Scientist: The target is a Rieske domain-containing protein from Cohnella: MSEQWNRHEVCAEGELLPGMRKVITIRKQEVVVLNVDGQLYAIQNRCPHMGVPLEYGAVCGTMVPSEPGSHVYGCHNMIIKCPLHGWEYSLESGQNIFALEKVKIRTYKVNVDDNTVYVLTPIR

The starting antibody Fv, with VH and VL each numbered sequentially, is: VH: QVQLVQSGAEVKKPGSSVKVSCKASGGSFDDYVDSWVRQAPGQGLEWMGGIDHFSGEINYAQKFQGRVTITADESTSTAYMELSSLRSEDTAVYYCARSSPYDGDGAMDVWGKGTTVTVSS VL: QSVLTQPPSVSAAPGQKVTISCSGSSSNGKYDGESWYQQLPGTAPKLLIYDYTERLSGIPDRFSGSKSGTSATLGITGLQTGDEADYYCGTSDIISPIFQVFGGGTKLTVL

A model of the two together, with the target as the first chain:
């Protein structure tokens, strides 16, 4: 609790079980909170490409860089895929995996306190 | 706190281009949106365009579409605005301003001091 | 043609209250959220209020914002001569909040 953050209540911890998602609105920004194998992530709900809701995107892995002539699947359950054109983003960093390095989605810190899930935003 | 330091005043001829820089100190560059706002002498504020450093999204006001280019250099925490095909009515103070888009509000809570660009024929 | 309409000027005596209106043209529901900026002579604009009512940290509580329908209002109580400035409202595109629009500005004179 040494950081200065606004806390935005999402739900009770038991309402967001592995595989579930919940969309909240922070003022005017939709944020989707995902439980992926017990790990909580929060990301902007709008894909930068066409504004499609990312809450409908698949959580998966991807093919990672490897030696020539080799294909390695990695990052299992660390990637969300835009449902429209399949653009892939890291759930942890928001980084687009195979597009220009400047294309990201916004990620949010998630905290659980007293069995309640919160999304954190910087105090303004 | 975050501070925005802009490049110095410029005097330009009609038909040329100007590139104004805005260097951020403090805070993570990725966390913010930088906008460019101009103000001609005795006139109001005019939003020109902006860049979300986190997503890479860039938007331009329709009035400036085709003449303005906004770029950024993350390694130096610097945003740039280039305005081409300058005319005398482009004489103005050019501000960079920063917002935090985490809650979807685009209000700009940090401003540079402005860069005066004079276009004289 | 401005999306946001402000009176060109307002005035009041020191110690009094003044309000500045900002009427939004929501002809297609494109914009939401209104902010207020103070520009003292010879300086950059300074954000006072965002999202209609939220006062930025460090702004005195004699500055307040409110919303009524498609209009927003900046209220300033206990007017001081140092409040004499230009005041601008701003709003954001709902889909892409990076996109901003300003009102034409209101000159506040403290008599």
């Amino acid at each position: 609790m040494s950081e200065q953050w606004n806390r935005h209540e999402v739900c009770a911890e038991g309402e967001l079980l592995p595989g579930m998602r919940k969309v909240i609105t922070i003022r005017k920004q939709e944020v989707v909170v995902l439980n992926v194998d017990g790990q909580l992530y929060a990301i902007q709900n709008r894909c930068p490409h066409m504004g499609v809701p990312l809450e409908y995107g698949a959580v998966c892995g991807t093919m990672v860089p490897s030696e020539p002539g080799s294909h390695v699947y990695g990052c299992h359950n660390m990637i969300i895929k835009c449902p429209l054109h399949g653009w892939e983003y890291s759930l942890e960093s928001g980084q687009n995996i195979f597009a220009l390095e400047k294309v990201k989605i916004r990620t949010y810190k998630v905290n659980v306190d007293d069995n309640t899930v919160y999304v954190l935003t910087p105090i303004r | 706190q975050v501070q925005l330091v802009q490049s110095g005043a410029e005097v330009k001829k009609p038909g040329s281009s100007v590139k104004v820089s805005c260097k951020a100190s403090g805070g993570s560059f990725d966390d913010y949106v930088d906008s460019w706002v101009r103000q001609a002498p005795g006139q109001g504020l005019e939003w020109m365009g902006g860049i979300d450093h986190f997503s890479g999204e860039i938007n331009y006001a329709q009035k400036f579409q085709g003449r303005v280019t906004i770029t950024a250099d993350e390694s130096t925490s610097t945003a740039y605005m280039e305005l081409s095909s300058l005319r005398s009515e482009d004489t103005a103070v050019y501000y960079c301003a920063r917002s935090s888009p985490y809650d979807g509000d685009g209000a700009m809570d940090v401003w540079g001091k402005g860069t005066t660009v004079t276009v004289s024929s | 043609q401005s999306v946001l309409t402000q009176p060109p000027s307002v005035s009041a005596a020191p110690g009094q209250k003044v309000t500045i209106s900002c009427s939004g043209s929501s002809s297609n529901g494109k914009y939401d959220g209104e902010s207020w900026y103070q520009q003292l002579p010879g300086t950059a604009p300074k954000l006072l209020i965002y999202d209609y009512t939220e006062r930025l940290s460090g702004i005195p509580d004699r500055f307040s914002g409110s919303k009524s329908g498609t209009s927003a209002t900046l209220g300033i109580t206990g007017l001081q001569t140092g409040d004499e400035a230009d005041y601008y409202c701003g709003t954001s595109d709902i889909i892409s909040p990076i996109f901003q629009v300003f009102g034409g500005g209101t000159k506040l004179t403290v008599l």

Colleague: All the structures and binding effects here are a prediction model's plausible guesses, not measurements.

Scientist: The first trial is VH Pro101Val, replacing a proline that rests against target Arg106. Does it improve predicted recognition?

Colleague: No, predicted recognition is about the same, so the starting design remains the baseline. The valine backbone hydrogen-bonds to target Gln29, but the proline's packing goes, as does the salt bridge from VL Asp51 to target Arg27. The gain and losses may cancel.

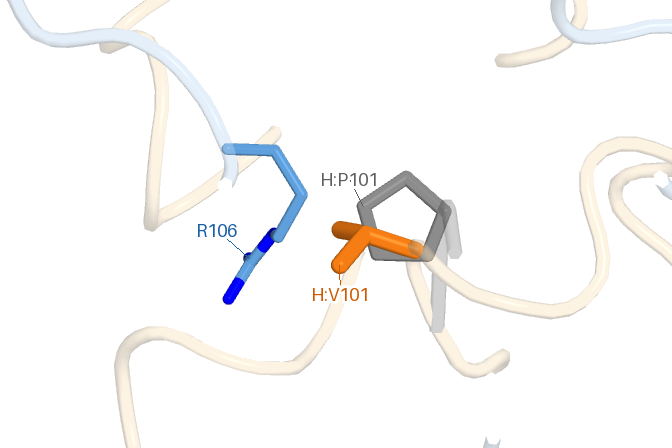
VH Pro101Val beside target Arg106, with the old side chain gray, the new one orange and the target blue. Only one of the repeated predictions is pictured each time, with dashes for its possible hydrogen bonds; some don't hold up in repeat predictions, and the text doesn't count them.

Scientist: VH Ser55 grazes target Lys102, Val103 and Lys104, while VH Gly104 brushes target Lys28 and Gln29. Would VH Ser55Ala with VH Gly104Ile tighten or loosen the modelled grip?

Colleague: Loosen it, the prediction says, and no reliable pose emerges. Isoleucine may crowd a turn that needs glycine, but the two substitutions aren't separated.

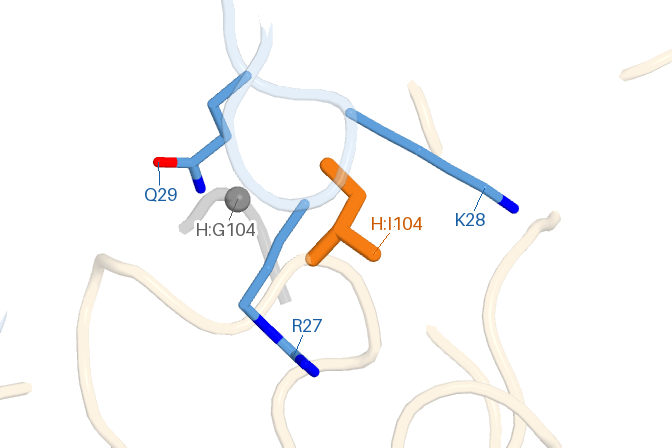
VH Gly104Ile with target Arg27, Lys28 and Gln29.

Scientist: Would VH Ser55Asn, replacing that same lightly touching serine, hurt the predicted grip?

Colleague: No, binding is expected to hold steady, and the baseline stays. Asparagine only skims target Lys104, and VH Asp103 loses its salt bridge to target Arg27. The longer polar side chain apparently adds little at this edge.

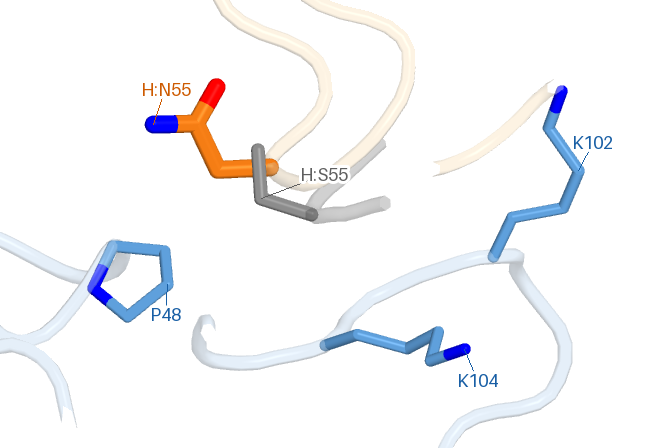
VH Ser55Asn with target Pro48, Lys102 and Lys104.

Scientist: Next come VH Asp103Trp and VL Pro97Leu. The aspartate lies against target Arg27, forms salt bridges with it and target Arg124, and pairs backbones with target Lys28. The proline has no consistent contact. Does the pair improve predicted recognition?

Colleague: Yes, predicted recognition improves greatly, and both enter the baseline. Tryptophan lies against target Arg124 and hydrogen-bonds to the backbone of target Pro122, while its own backbone bonds to target Arg27. Leucine just grazes target Gln29. VH Tyr102 gains a hydrogen bond to the backbone of target Thr107, though VH Asp30 and VH Ala107 lose their links to target Lys104 and Arg124, respectively. A broad aromatic ring against arginine could explain the gain, but neither substitution can take sole credit.

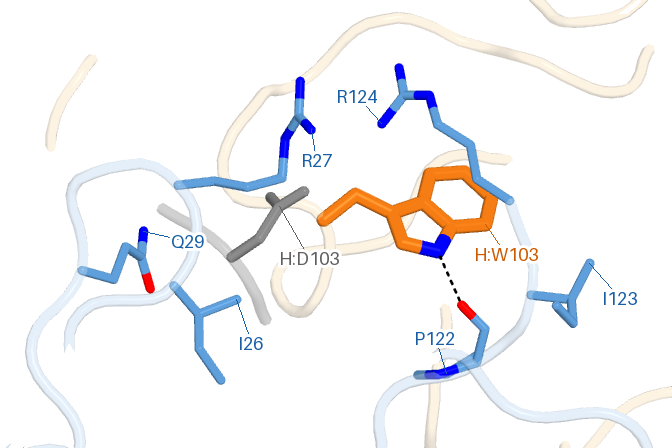
VH Asp103Trp with target Arg27, Gln29, Pro122 and Arg124.

Scientist: Besides that hydrogen bond, VH Tyr102 nestles against target Arg106, Tyr108 and Pro122. Would VH Tyr102Thr tighten or loosen the modelled grip?

Colleague: It is predicted to loosen it greatly, leaving no dependable pose. Threonine is probably too short to span the surface the ring covers.

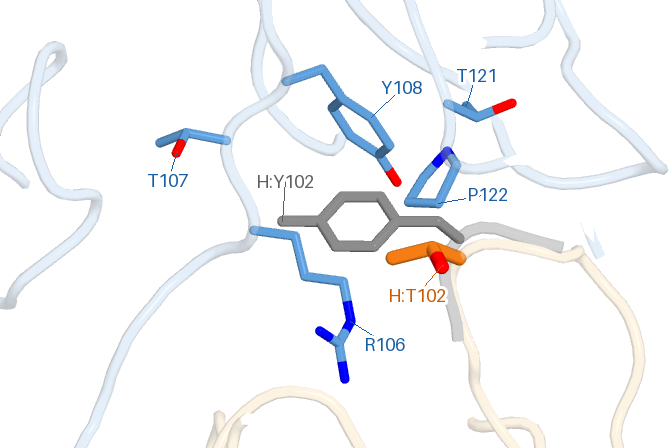
VH Tyr102Thr with target Arg106, Thr107, Tyr108 and Pro122.

Scientist: VH Tyr102Ser replaces the same ring, alongside VH Asp52His at an aspartate salt-bridged to target Arg106. Would this variant hurt the predicted grip?

Colleague: Yes, predicted binding weakens sharply. The pose shifts, histidine finds no stable contact, and serine touches and hydrogen-bonds to target Arg106 alone. Nearby contacts rearrange, with VH Asp31 meeting that arginine as VH Pro101 leaves it. Both small replacements suggest the tyrosine ring matters, though the lost salt bridge may contribute here.

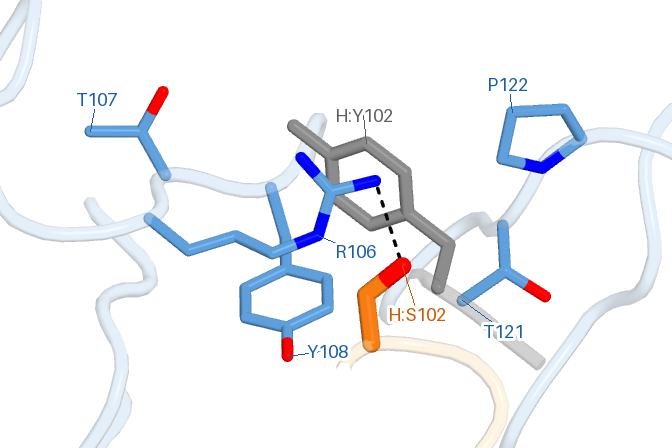
VH Tyr102Ser with target Arg106, Thr107, Tyr108 and Pro122.

Scientist: In the baseline, VL Asp51 forms a salt bridge with target Lys28. Does VL Asp51Ser confer better predicted recognition?

Colleague: No, computed recognition worsens. Serine only brushes target Arg27. At target Arg124, VH Asp109 loses its salt bridge while VH Ala107 regains a backbone hydrogen bond. This basic target loop probably prefers a negative charge to a neutral hydroxyl.

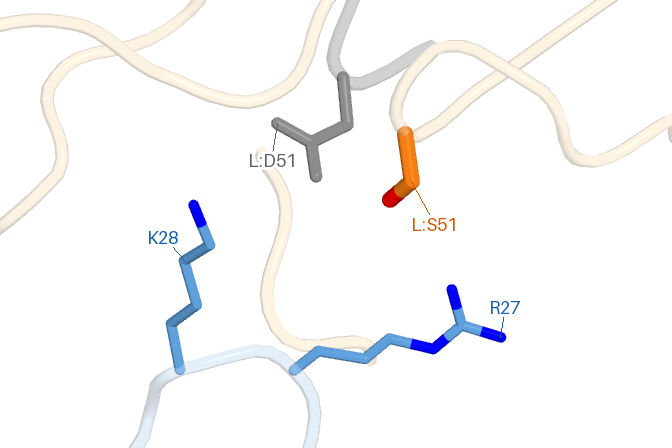
VL Asp51Ser with target Arg27 and Lys28.

Scientist: VH Asp31 scarcely reaches target Pro122. Would VH Asp31Ser tighten or loosen the modelled grip?

Colleague: Tighten it, by the prediction, so it joins the baseline. Serine settles against that proline. A small neutral group is plausibly easier to place beside a nonpolar ring than a carboxylate, which is costly to strip of water.

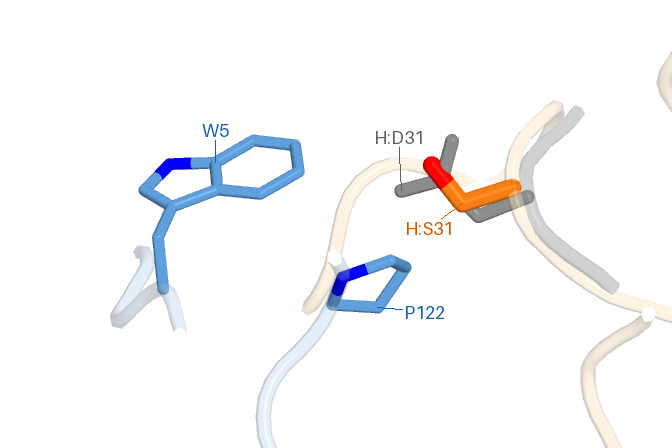
VH Asp31Ser with target Trp5 and Pro122.

Scientist: VH Phe54 lies along target Lys104, Ile105 and Arg106, its backbone hydrogen-bonded to the lysine. Would VH Phe54Leu hurt the predicted grip?

Colleague: Yes, binding is expected to weaken. Leucine touches the same residues and pairs backbones with the lysine. Contacts appear elsewhere, including salt bridges to target Lys104 and Arg46, but the third VH loop loses contacts with target Thr121, Pro122 and Arg124. The flat ring may seat the antibody better for that loop.

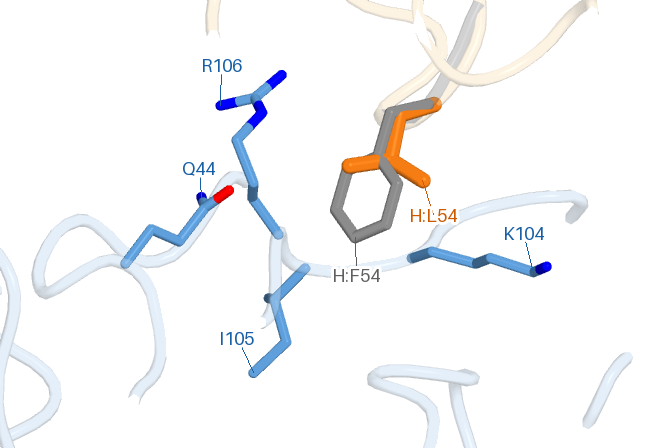
VH Phe54Leu with target Lys104, Ile105 and Arg106, the old binder overlaid on the new pose.

Scientist: Now VH Phe54Leu comes with VL Ser96Asn, at a serine with no lasting target contact. Does the combination improve predicted recognition?

Colleague: No, predicted recognition falls far below the baseline. Leucine sits as it does alone, and asparagine grazes target Arg46. VL Asp51 loses its salt bridge to target Lys28, although VH Asp105 gains one to target Arg27. The steeper drop suggests asparagine adds a cost in this pairing, which the contacts don't clearly explain.

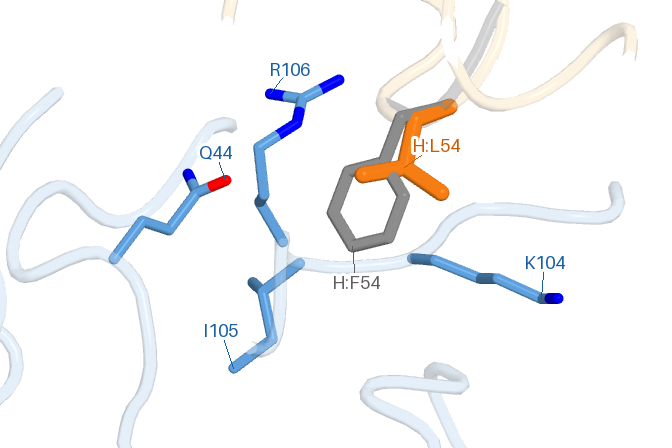
VH Phe54Leu in the paired variant, with target Lys104, Ile105 and Arg106 and the old binder overlaid on the new pose.

Scientist: VL Ile95 also lacks a consistent target contact. Would VL Ile95Gly tighten or loosen the modelled grip?

Colleague: It is predicted to tighten it, and it enters the baseline. The glycine backbone hydrogen-bonds to target Gln29. VH Ser55 pairs backbones with target Lys104, VH Glu57 forms a salt bridge with target Arg46, and VH Tyr102 hydrogen-bonds to target Arg106, while VH Asp109 lets go of target Arg124. Less bulk and more flexibility may let the loop settle closer.

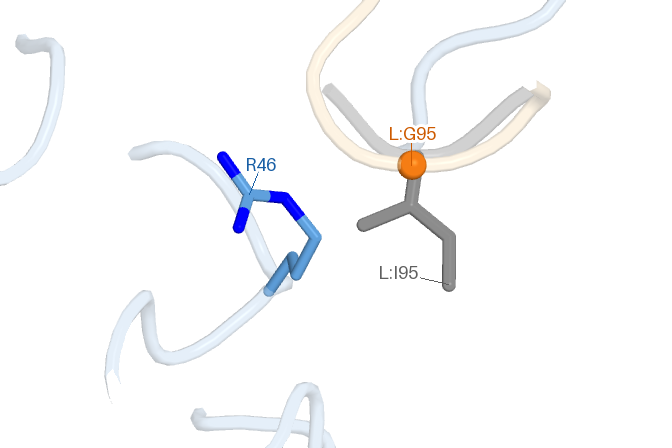
VL Ile95Gly with target Arg46, the old binder overlaid on the new pose.

Scientist: Along with that salt bridge, VH Glu57 touches target Pro48. VL Asp51 now rests against target Arg27 and pairs with its charge. Would VH Glu57His with VL Asp51His hurt the predicted grip?

Colleague: Yes, modelled binding weakens greatly. The histidines keep the packing, but both salt bridges vanish. Mostly neutral histidine presumably can't replace a carboxylate opposite arginine, though each substitution's share is unknown.

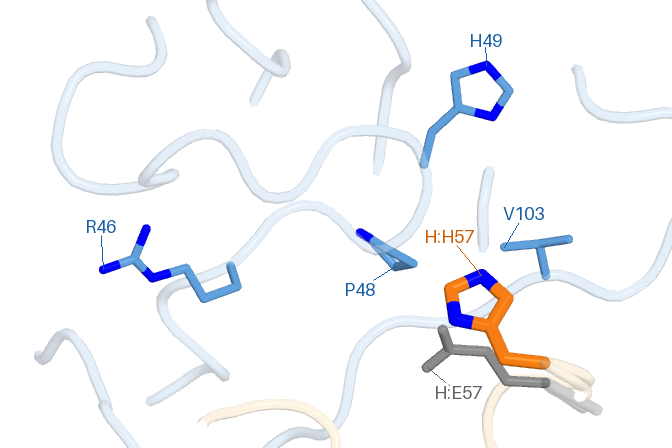
VH Glu57His with target Arg46, Pro48, His49 and Val103.

Scientist: VL Leu97 now sits against target Lys28 and Gln29. Does VL Leu97Phe improve predicted recognition?

Colleague: No, predicted recognition worsens. Phenylalanine touches both residues, but their hydrogen bonds with VL Thr91 and VL Gly95 disappear, as does VH Asp105's packing against target Arg27. The larger ring may push its neighbours out of place.

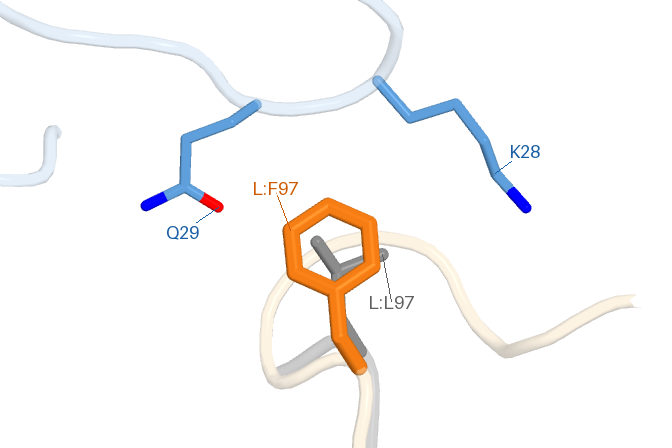
VL Leu97Phe with target Lys28 and Gln29.

Scientist: Would VL Leu97Ile, at that same contact, tighten or loosen the modelled grip?

Colleague: Loosen it greatly, according to the prediction, with no trustworthy pose to show why. Isoleucine matches leucine in size but branches nearer the backbone, so both replacements suggest that exact shape matters here.

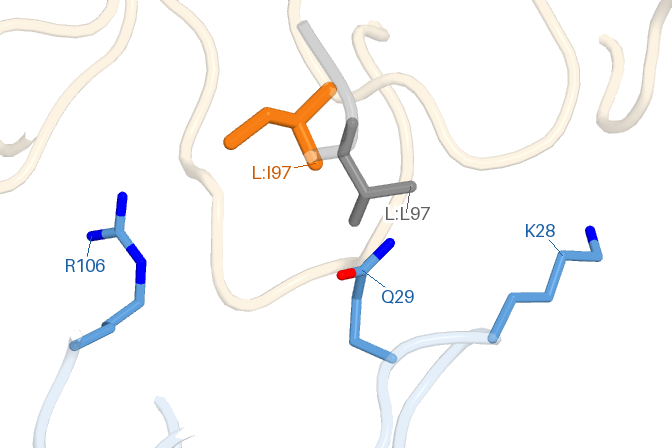
VL Leu97Ile with target Lys28, Gln29 and Arg106.

Scientist: Which design is best overall?

Colleague: The one carrying VH Asp31Ser, VH Asp103Trp, VL Ile95Gly and VL Pro97Leu. It has a confidently modelled interface and is predicted to bind far better than the start: VH: QVQLVQSGAEVKKPGSSVKVSCKASGGSFDSYVDSWVRQAPGQGLEWMGGIDHFSGEINYAQKFQGRVTITADESTSTAYMELSSLRSEDTAVYYCARSSPYWGDGAMDVWGKGTTVTVSS VL: QSVLTQPPSVSAAPGQKVTISCSGSSSNGKYDGESWYQQLPGTAPKLLIYDYTERLSGIPDRFSGSKSGTSATLGITGLQTGDEADYYCGTSDIGSLIFQVFGGGTKLTVL

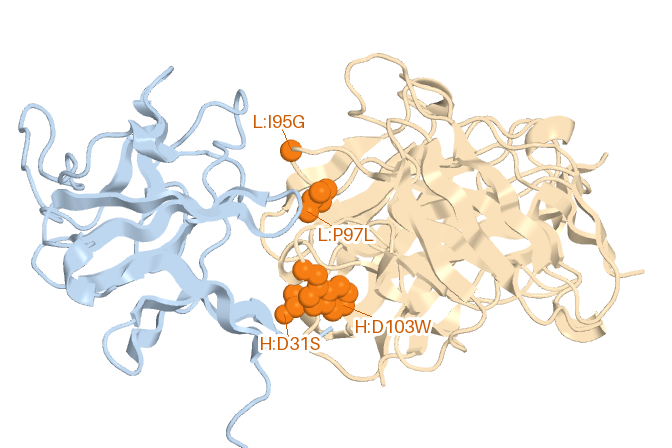
The final complex, with the target pale blue, the binder pale orange and side chains that differ from the start as orange spheres.

Scientist: What does this target want from a binder?

Colleague: The predictions favor acidic side chains facing its basic ones: VH Asp52 at target Arg106, VH Glu57 at target Arg46, VH Asp105 at target Arg27 and Arg124, VL Asp51 at target Arg27, and VL Glu34 at target Lys28. Of these, only VL Asp51 is substituted on its own.

They also favor aromatic rings for packing: VH Phe54 along target Lys104 to Arg106, VH Tyr102 across target Arg106, Tyr108 and Pro122, and VH Trp103 against target Arg124. Leucine suits VL 97, beside target Lys28 and Gln29, while small neutral residues suit VH 31 and VL 95.

They argue against shrinking the rings at VH 54 and VH 102, neutralizing VL Asp51, or reshaping VL Leu97. Negative charge isn't preferred everywhere, since the best design sheds aspartates at VH 31 and VH 103, where neutral side chains rest against the target instead.